The target is a pentapeptide repeat-containing protein from Cyanophyceae, the cyanobacteria. The site lies toward its N-terminal end, where a short helix sits beside a series of loops.

Target sequence: MNSQEVVTLYQAGKRNFSQADLPKVKLIFVRLNGANFSGANLHMANLRGADLRGVDLRGADLTGANLRNADLTAANLEGANLSHSSLSGANLTRAKLKRANLEKSILTDANLSQTNLKFANLRQSKLIGTILTGAILLGTNLNEASLLGANLTEASLVDTNLHEANLTDATMPNGKVYIEILA

Starting minibinder, 64 residues: MKKYQLLEGKYMVLIFEDDDGKETYYRFDYDDDDDDDVVKLYDEDGKEVEMSDRDFYDFLRSLD

Predicted complex (target, then binder):
């Protein structure tokens, strides 16, 4: 299935693209809100600026995908593989990311307000300037992640692995700025 | 007035209508290889016009 087929079928009212084989598909700024892509192969897809509000991406392969500035508000990404993806500037407000793999992903300036990140893997990710206000990070692996300037106000950090994470200038759950005193 | 349409699912045609009813057309190819943070539009003469990702997204949402 190619880009034109996806767009044409969605415009005709199709919403079920579960398990679709769409590697390297290019759907930049396309409206796909509310579609079901659960289990789809979206490896290295270009979804820059796409409207993905409320999409079902559970268990999808999004490895290496370009999701820069995409709107993933309230998307379901549970168990999705987003390793090595770019989500810079993406809107993930209220997204479900439980057990998602975001290893080495780029989330610079992304909005993850009120996300469910329980047990997600964010090892070595870039969360620079990322908004994590009210996010649930129970059991989340942030080992070696950069949280430089991130906003964790009201985030839940119970059992969160922050080993070797960079928290310089981050706003911590209590609203206070993290001050690294290592000299 | 601003609107867009898809032609056989191949690309977007953005249509701008001024107060006199004159229409100006721009093409956007959603199947483009470009990974920059700049949206490239092409006018009726094929000349490139650029817009930020944020401005283009907001434009598309204004048509809802």
């Amino acid at each position: 299935m190619n880009s034109q087929e996806v767009v044409t079928l969605y415009q005709a009212g199709k919403r079920n693209f579960s398990q679709a084989d769409l590697p390297k598909v290019k759907l930049i700024f396309v409206r796909l809100n509310g579609a079901n892509f659960s289990g789809a192969n979206l490896h290295m897809a270009n979804l820059r600026g796409a409207d993905l509000r409320g999409v079902d991406l559970r268990g999808a392969d999004l490895t290496g995908a370009n999701l820069r500035n995409a709107d993933l508000t309230a998307a379901n990404l549970e168990g999705a593989n987003l390793s090595h993806s770019s989500l810079s500037g993406a809107n993930l407000t209220r997204a479900k990311l439980k057990r998602a793999n975001l290893e080495k992903s780029i989330l610079t300036d992304a909005n993850l307000s009120q996300t469910n990140l329980k047990f997600a893997n964010l090892r070595q990710s870039k969360l620079i300037g990322t908004i994590l206000t009210g996010a649930i990070l129970l059991g989340t692996n942030l080992n070696e992640a950069s949280l430089l300037g991130a906003n964790l106000t009201e985030a839940s950090l119970v059992d969160t692995n922050l080993h070797e994470a960079n928290l310089t200038d981050a706003t911590m759950p209590n609203g206070k700025v993290y001050i690294e005193i290592l000299a | 007035m601003k609107k867009y349409q898809l032609l056989e699912g191949k690309y977007m045609v953005l249509i701008f209508e001024d107060d006199d009813g004159k229409e100006t057309y721009y093409r956007f190819d959603y199947d483009d290889d470009d990974d920059d943070d700049v949206v490239k539009l092409y006018d009726e003469d094929g000349k490139e016009v650029e817009m930020s990702d944020r401005d283009f997204y907001d434009f598309l949402r204004s048509l809802d």

The target's helix presents S3, Q4, V7 and Q11, while its loops carry a hydrophobic stretch from L27 to V30 and charged residues including K26, R31, R48, D51 and R68. Every structure and binding effect described here is computed rather than measured. Each mutant is made by editing the best binder so far, the incumbent, and is judged against it.

The first mutant carries L60I, in the binder's helix, where leucine rests against target F29. With L60I installed, the design is predicted to be an inferior binder, and the edit is dropped. The mutant has no reliably modelled complex. Isoleucine branches close to the backbone, so it may suit this helical position less well.

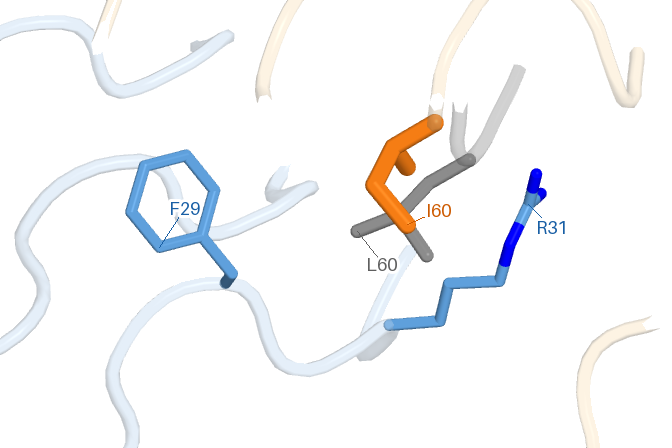
L60I near target F29 and R31, with the old side chain in gray, the new one in orange and target residues in blue. These views use one predicted model apiece and draw its polar contacts as dashes; the text counts only contacts that most of the models share.

D29M replaces an aspartate in the binder's third strand that makes no consistent contact with the target. Here is the call: predicted binding is down, so the starting design stays. The mutant cannot be placed on the target with confidence, and the contacts do not explain why.

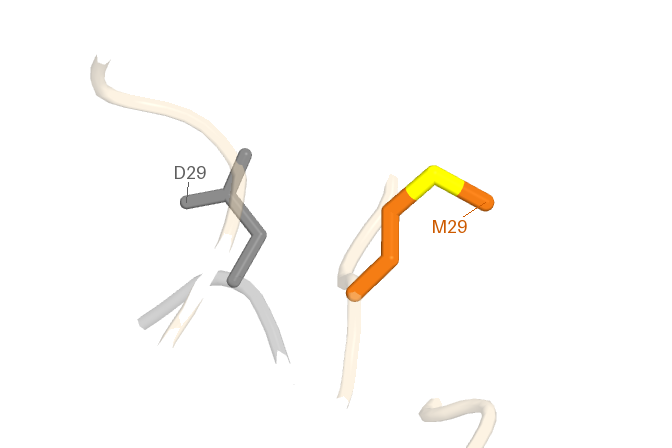
D29M, with no target residue close enough to be drawn.

The next mutant combines K10L, D34E, D53T and L60F. In the binder's loops, K10 touches target Q4, and D34 grazes target I28, N46 and R48. In its helix, D53 and L60 meet target F29, and D53 also forms a salt bridge with target R48 and a hydrogen bond with N69. Together, the edits reduce predicted binding and are discarded. No dependable binding arrangement emerges. Losing the salt bridge could matter, but no single edit can be blamed.

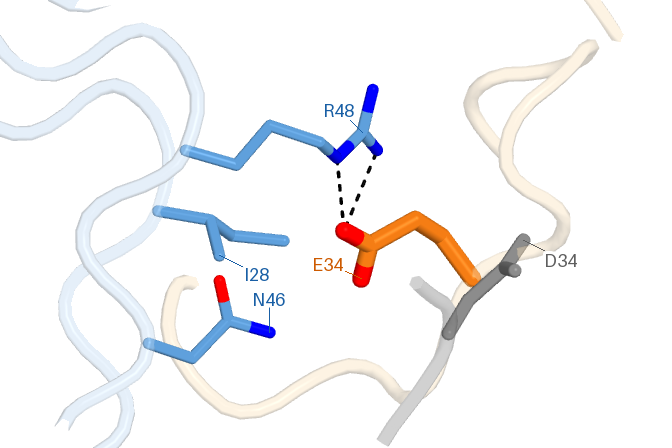
D34E beside target I28, N46 and R48.

D31E lengthens a binder loop residue that hydrogen-bonds to target S3. Placed in the incumbent, it shifts predicted binding favorably and is carried forward. Glutamate keeps that bond and also lies against target K26, probably thanks to its extra reach. Elsewhere, binder D33 gains packing with target K26, as does binder Y57 with target D51.

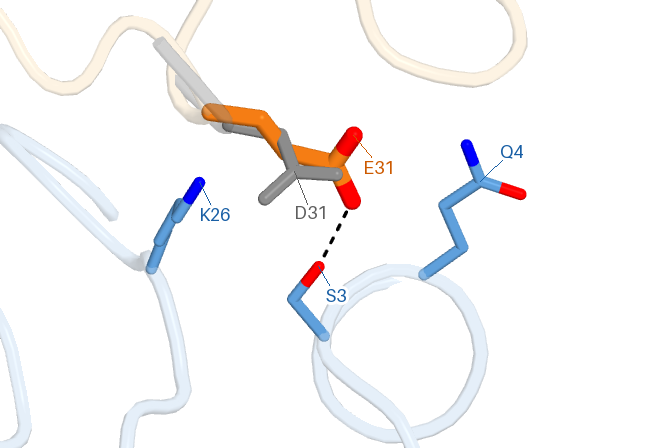
D31E with target S3, Q4 and K26.

F56M changes a phenylalanine in the binder's helix that sits against target F29. With methionine installed, the design is expected to be a far inferior binder, so F56 stays. How the mutant would sit on the target is uncertain. A flexible chain may be a poor substitute for a broad ring meeting another ring.

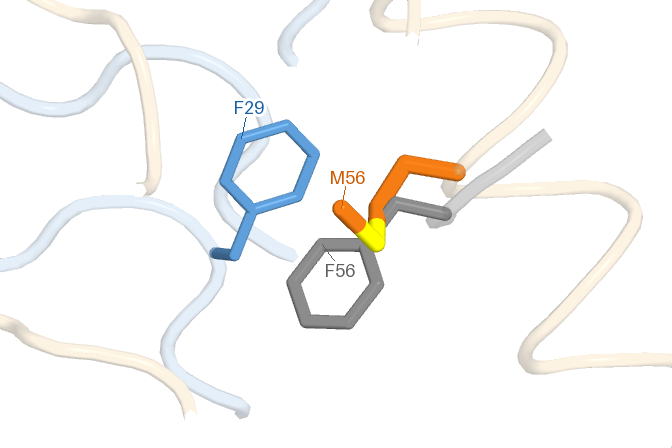
F56M near target F29, with the mutant laid onto the earlier design's pose.

L7I alters the binder's first strand, where leucine contacts V7 and Q11 on the target's helix. The computed verdict is that binding is up, and this mutant becomes the incumbent. Isoleucine touches the same residues, so the contacts offer no explanation. Its branched shape generally suits strands and may steady this one.

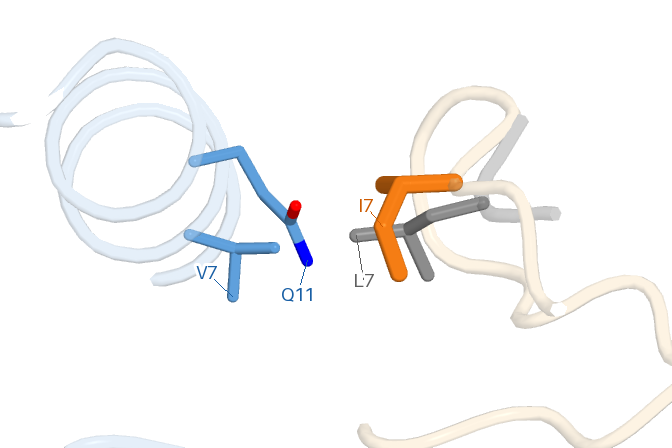
Binder edit L7I beside target V7 and Q11.

Y4K, Y30Q, L41I and D58N arrive together. Of the old residues, only the binder's loop residue Y30 has steady partners: it touches target S3, V7 and V30 and shares a backbone hydrogen bond with I28. In this binder, the combination boosts predicted binding, and all four edits are kept.

Binder Q30 now hydrogen-bonds to the backbone of target L27 and I28 and rests on I28, while binder K4 reaches target Q11. I41 and N58 make no lasting target contact. Binder Q5 gains contacts with target V7, Q11 and R31, though binder E31 loses its packing with target S3 and binder D33 lets go of target K26. The new loop and strand contacts plausibly help, but this mutant cannot divide the credit.

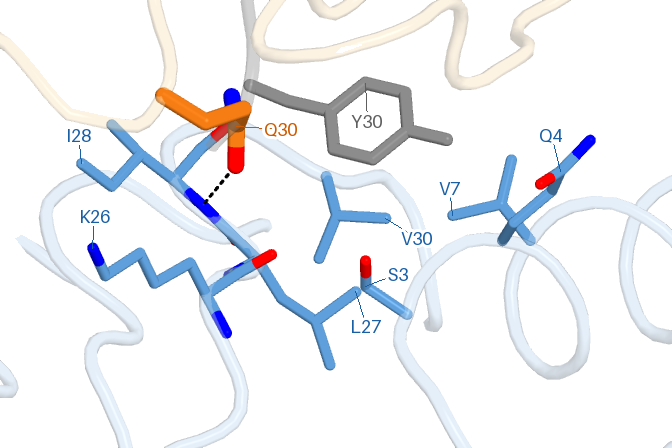
Y30Q among target S3, Q4, V7, K26, L27, I28 and V30.

V38K sits in the binder's fourth strand, where the valine's backbone hydrogen-bonds to target R48. Placed in the incumbent, it leaves predicted binding about where it was and is not adopted. Lysine makes the same bond. Because the contact runs through the backbone, the side chain probably matters little.

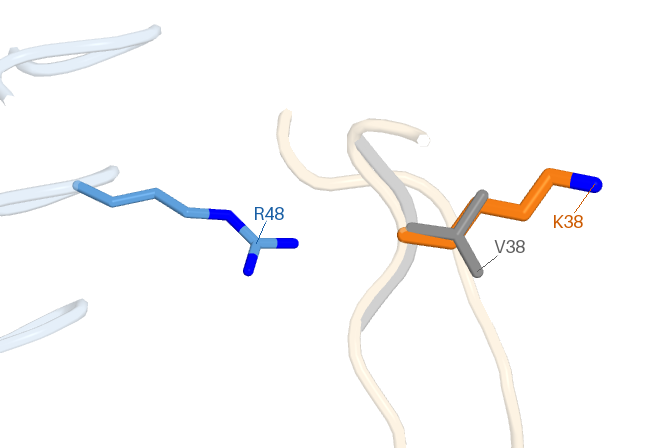
V38K next to target R48.

V39I enlarges the neighboring binder residue, which leans on target F29. With V39I installed, the design is predicted to be a superior binder and takes over as incumbent. Isoleucine still meets F29, and its extra carbon may fill the space more snugly. Binder Q30 also gains contact with target L27. The improvement comes even though binder D33 loses salt bridges to target R48 and R68, and binder D34 loses a backbone bond to R68.

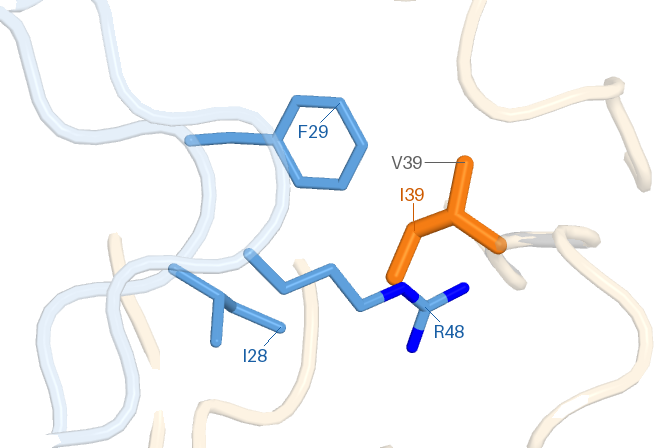
V39I with target I28, F29 and R48.

Q30Y restores the binder's original tyrosine, replacing a glutamine that lies along target K26, L27 and I28 and bonds to the backbone of the latter two. Here the prediction is that binding is down, and Q30 stays. Tyrosine touches target S3 and K26 but makes neither hydrogen bond, and binder L60 loses contact with target F29. This single edit supports a role for glutamine itself, probably through its amide pairing with the exposed backbone.

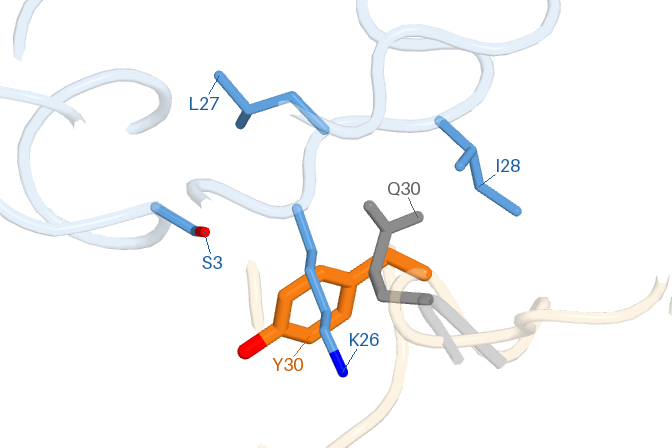
Q30Y with target S3, K26, L27 and I28.

K3L removes a positive charge in the binder's first strand that lies near the similarly charged target R31. In this binder, it sharply reduces predicted binding and is rejected. The mutant has no trustworthy placement on the target. Relieving repulsion would ordinarily help, so the contacts leave this result unexplained.

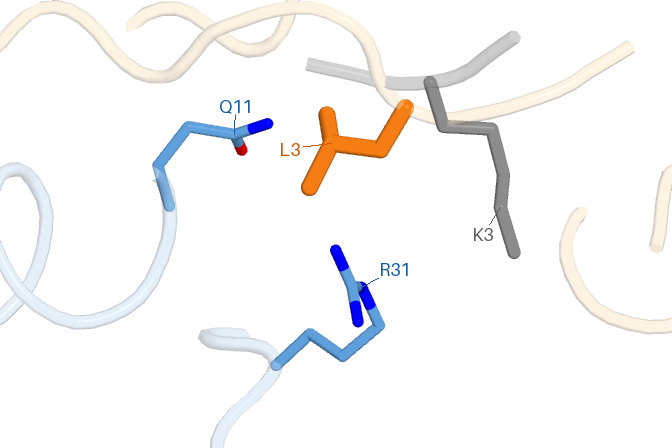
K3L near target Q11 and R31, with the mutant laid onto the earlier design's pose.

F56L returns to the binder ring that meets target F29. Placed in the incumbent, leucine shifts modelled binding very unfavorably and is not kept. It still touches F29, but binder F28 loses contact with target I28 and F29, and binder Q30 with target L27 packs no longer. Since methionine also fares badly, the ring's size and shape seem to matter beyond simple hydrophobicity.

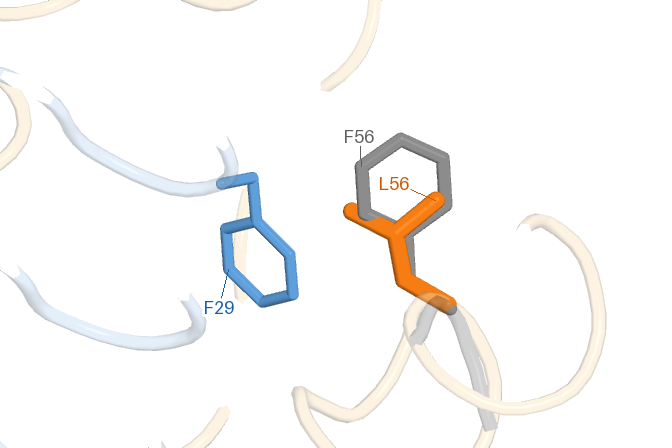
F56L against target F29.

D32A trims a binder loop aspartate that holds target R48 through a salt bridge and a backbone hydrogen bond. With alanine installed, the design is expected to be a much poorer binder, and the incumbent stands. A32 has no steady target contact. Binder D36 picks up a backbone bond to R48, among other rearrangements, but that apparently cannot replace the charge pairing.

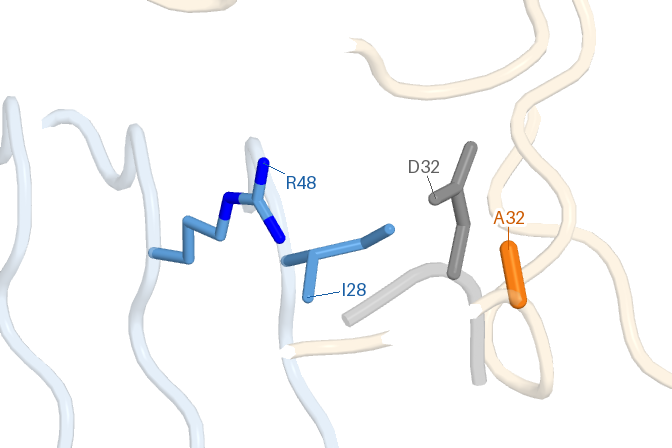
D32A near target I28 and R48.

Another mutant combines F28L, D33P, V38L and I39V. Beforehand, binder F28 covers target I28 and F29, binder D33 hydrogen-bonds to target N46 and N66, binder V38 bonds through its backbone to target R48, and binder I39 touches target F29. The call for this set is that predicted binding is down, so none is kept.

Binder L28, L38 and V39 retain their positions' contacts. P33 trades the asparagines for a backbone bond to target R48, while binder D32 loses its own, and binder D34 gains salt bridges to target R48 and R68. Smaller side chains around target F29 could contribute, consistent with V39I, but the effects are not separated.

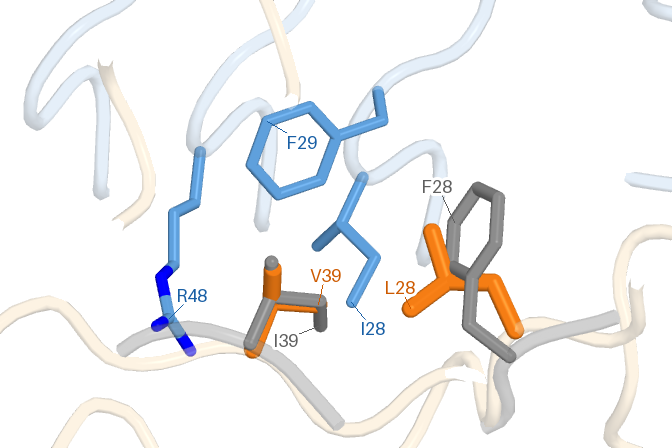
F28L and I39V with target I28, F29 and R48.

D37T changes a binder loop residue that forms a salt bridge with target R68 and a hydrogen bond with N69. In this binder, it greatly reduces computed binding, so D37 remains. Threonine loses both interactions and only brushes target R48, and binder D32 loses its backbone bond to that arginine. The carboxylate probably helps anchor the whole loop.

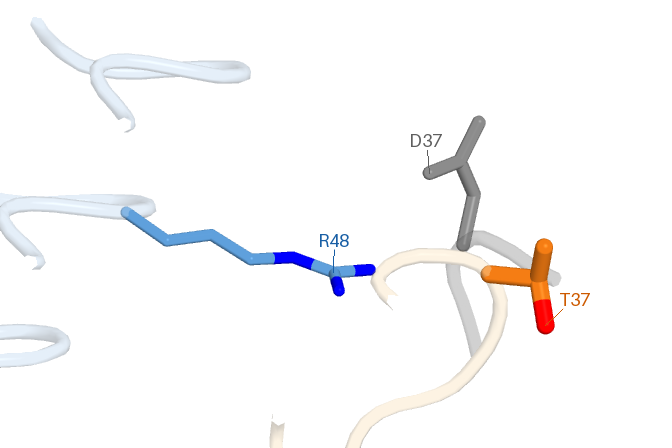
D37T near target R48, with the old binder laid onto the new pose.

K4S shortens the lysine in the binder's first strand that lies against target Q11. Placed in the incumbent, it shifts predicted binding steeply downward and is set aside. Serine only skims target Q11 and R31, and binder residues 30 to 32 lose some of their contacts. It may be too short to hold this edge of the interface.

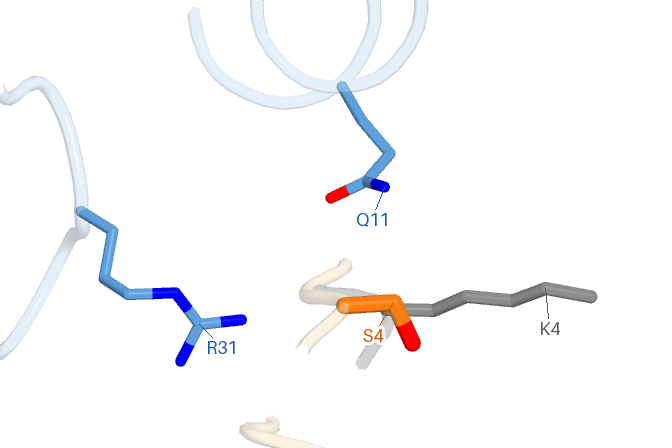
K4S with target Q11 and R31.

R61A removes an arginine in the binder's helix that rests on target D51 and forms a salt bridge with it, while sitting near the positive target R53. With R61A installed, the design is predicted to be a far inferior binder, and the edit is dropped. Alanine has no lasting contact, and binder Y57 also loses its packing against D51. The pairing with D51 seems to outweigh any repulsion from R53.

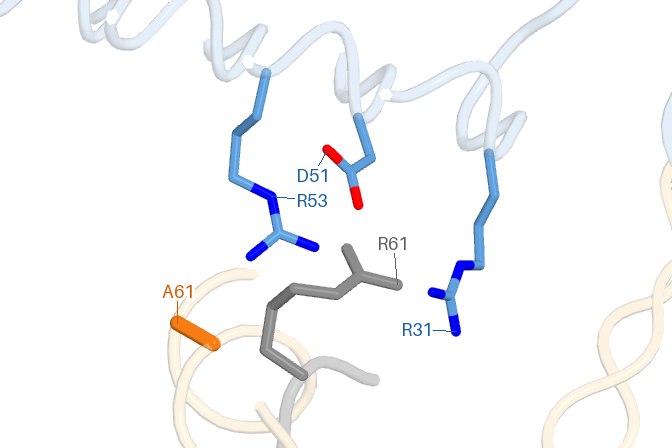
R61A with target R31, D51 and R53.

K4Q puts a fairly long, neutral side chain in place of the binder lysine touching target Q11. The computed call is that binding is far down, so K4 stays. Glutamine scarcely reaches Q11, and packing is lost between binder Y57 and target D51 and between binder L60 and target F29. Taken with K4S, this suggests that lysine's full length, its charge or both matter here.

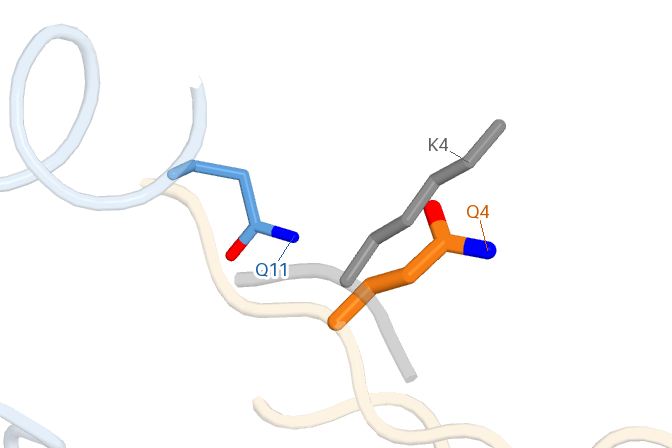
K4Q beside target Q11.

The best design overall is the incumbent established by V39I, which carries Y4K, L7I, Y30Q, D31E, V39I, L41I and D58N. It is predicted to bind far better than the starting design, and its interface is modelled with confidence.

Final sequence: MKKKQLIEGKYMVLIFEDDDGKETYYRFDQEDDDDDDVIKIYDEDGKEVEMSDRDFYNFLRSLD

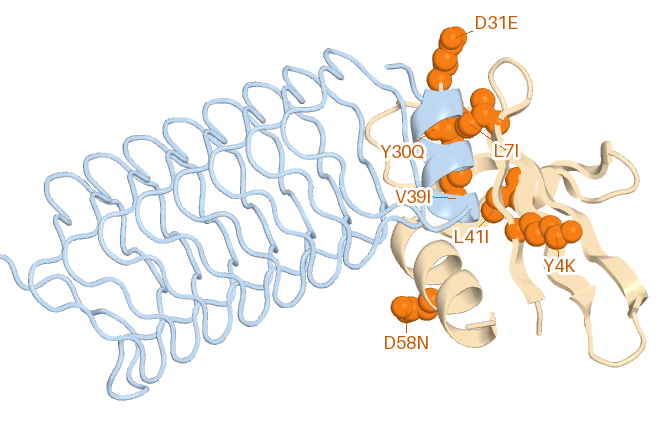
The whole final complex, with the target in pale blue, the binder in pale orange and side chains that differ from the start as orange spheres.

For this target, the predictions favor a closely fitted hydrophobic cluster around its F29, built from binder F28, I39, F56 and L60. Shape matters: phenylalanine does much better than methionine or leucine at 56, isoleucine beats valine at 39, and leucine beats isoleucine at 60.

Around that cluster, they favor matched polar groups. Binder D32 and D53 offer acids to target R48, binder D37 does so to target R68, and binder E31 to target K26. Binder R61 and Y57 engage target D51, and glutamine at binder position 30 bonds to the backbone of target L27 and I28. Facing the target's helix, the preferred binder residues are lysine at 4 and isoleucine at 7. Binder position 38 works through its backbone and tolerates lysine as well as valine.

The predictions argue against shrinking the side chains around target F29 or removing the binder's charges at 4, 32, 37 and 61. They also discourage the hydrophobic swaps tried at binder K3 and D29, where residues that look dispensable from their contacts are better left in place.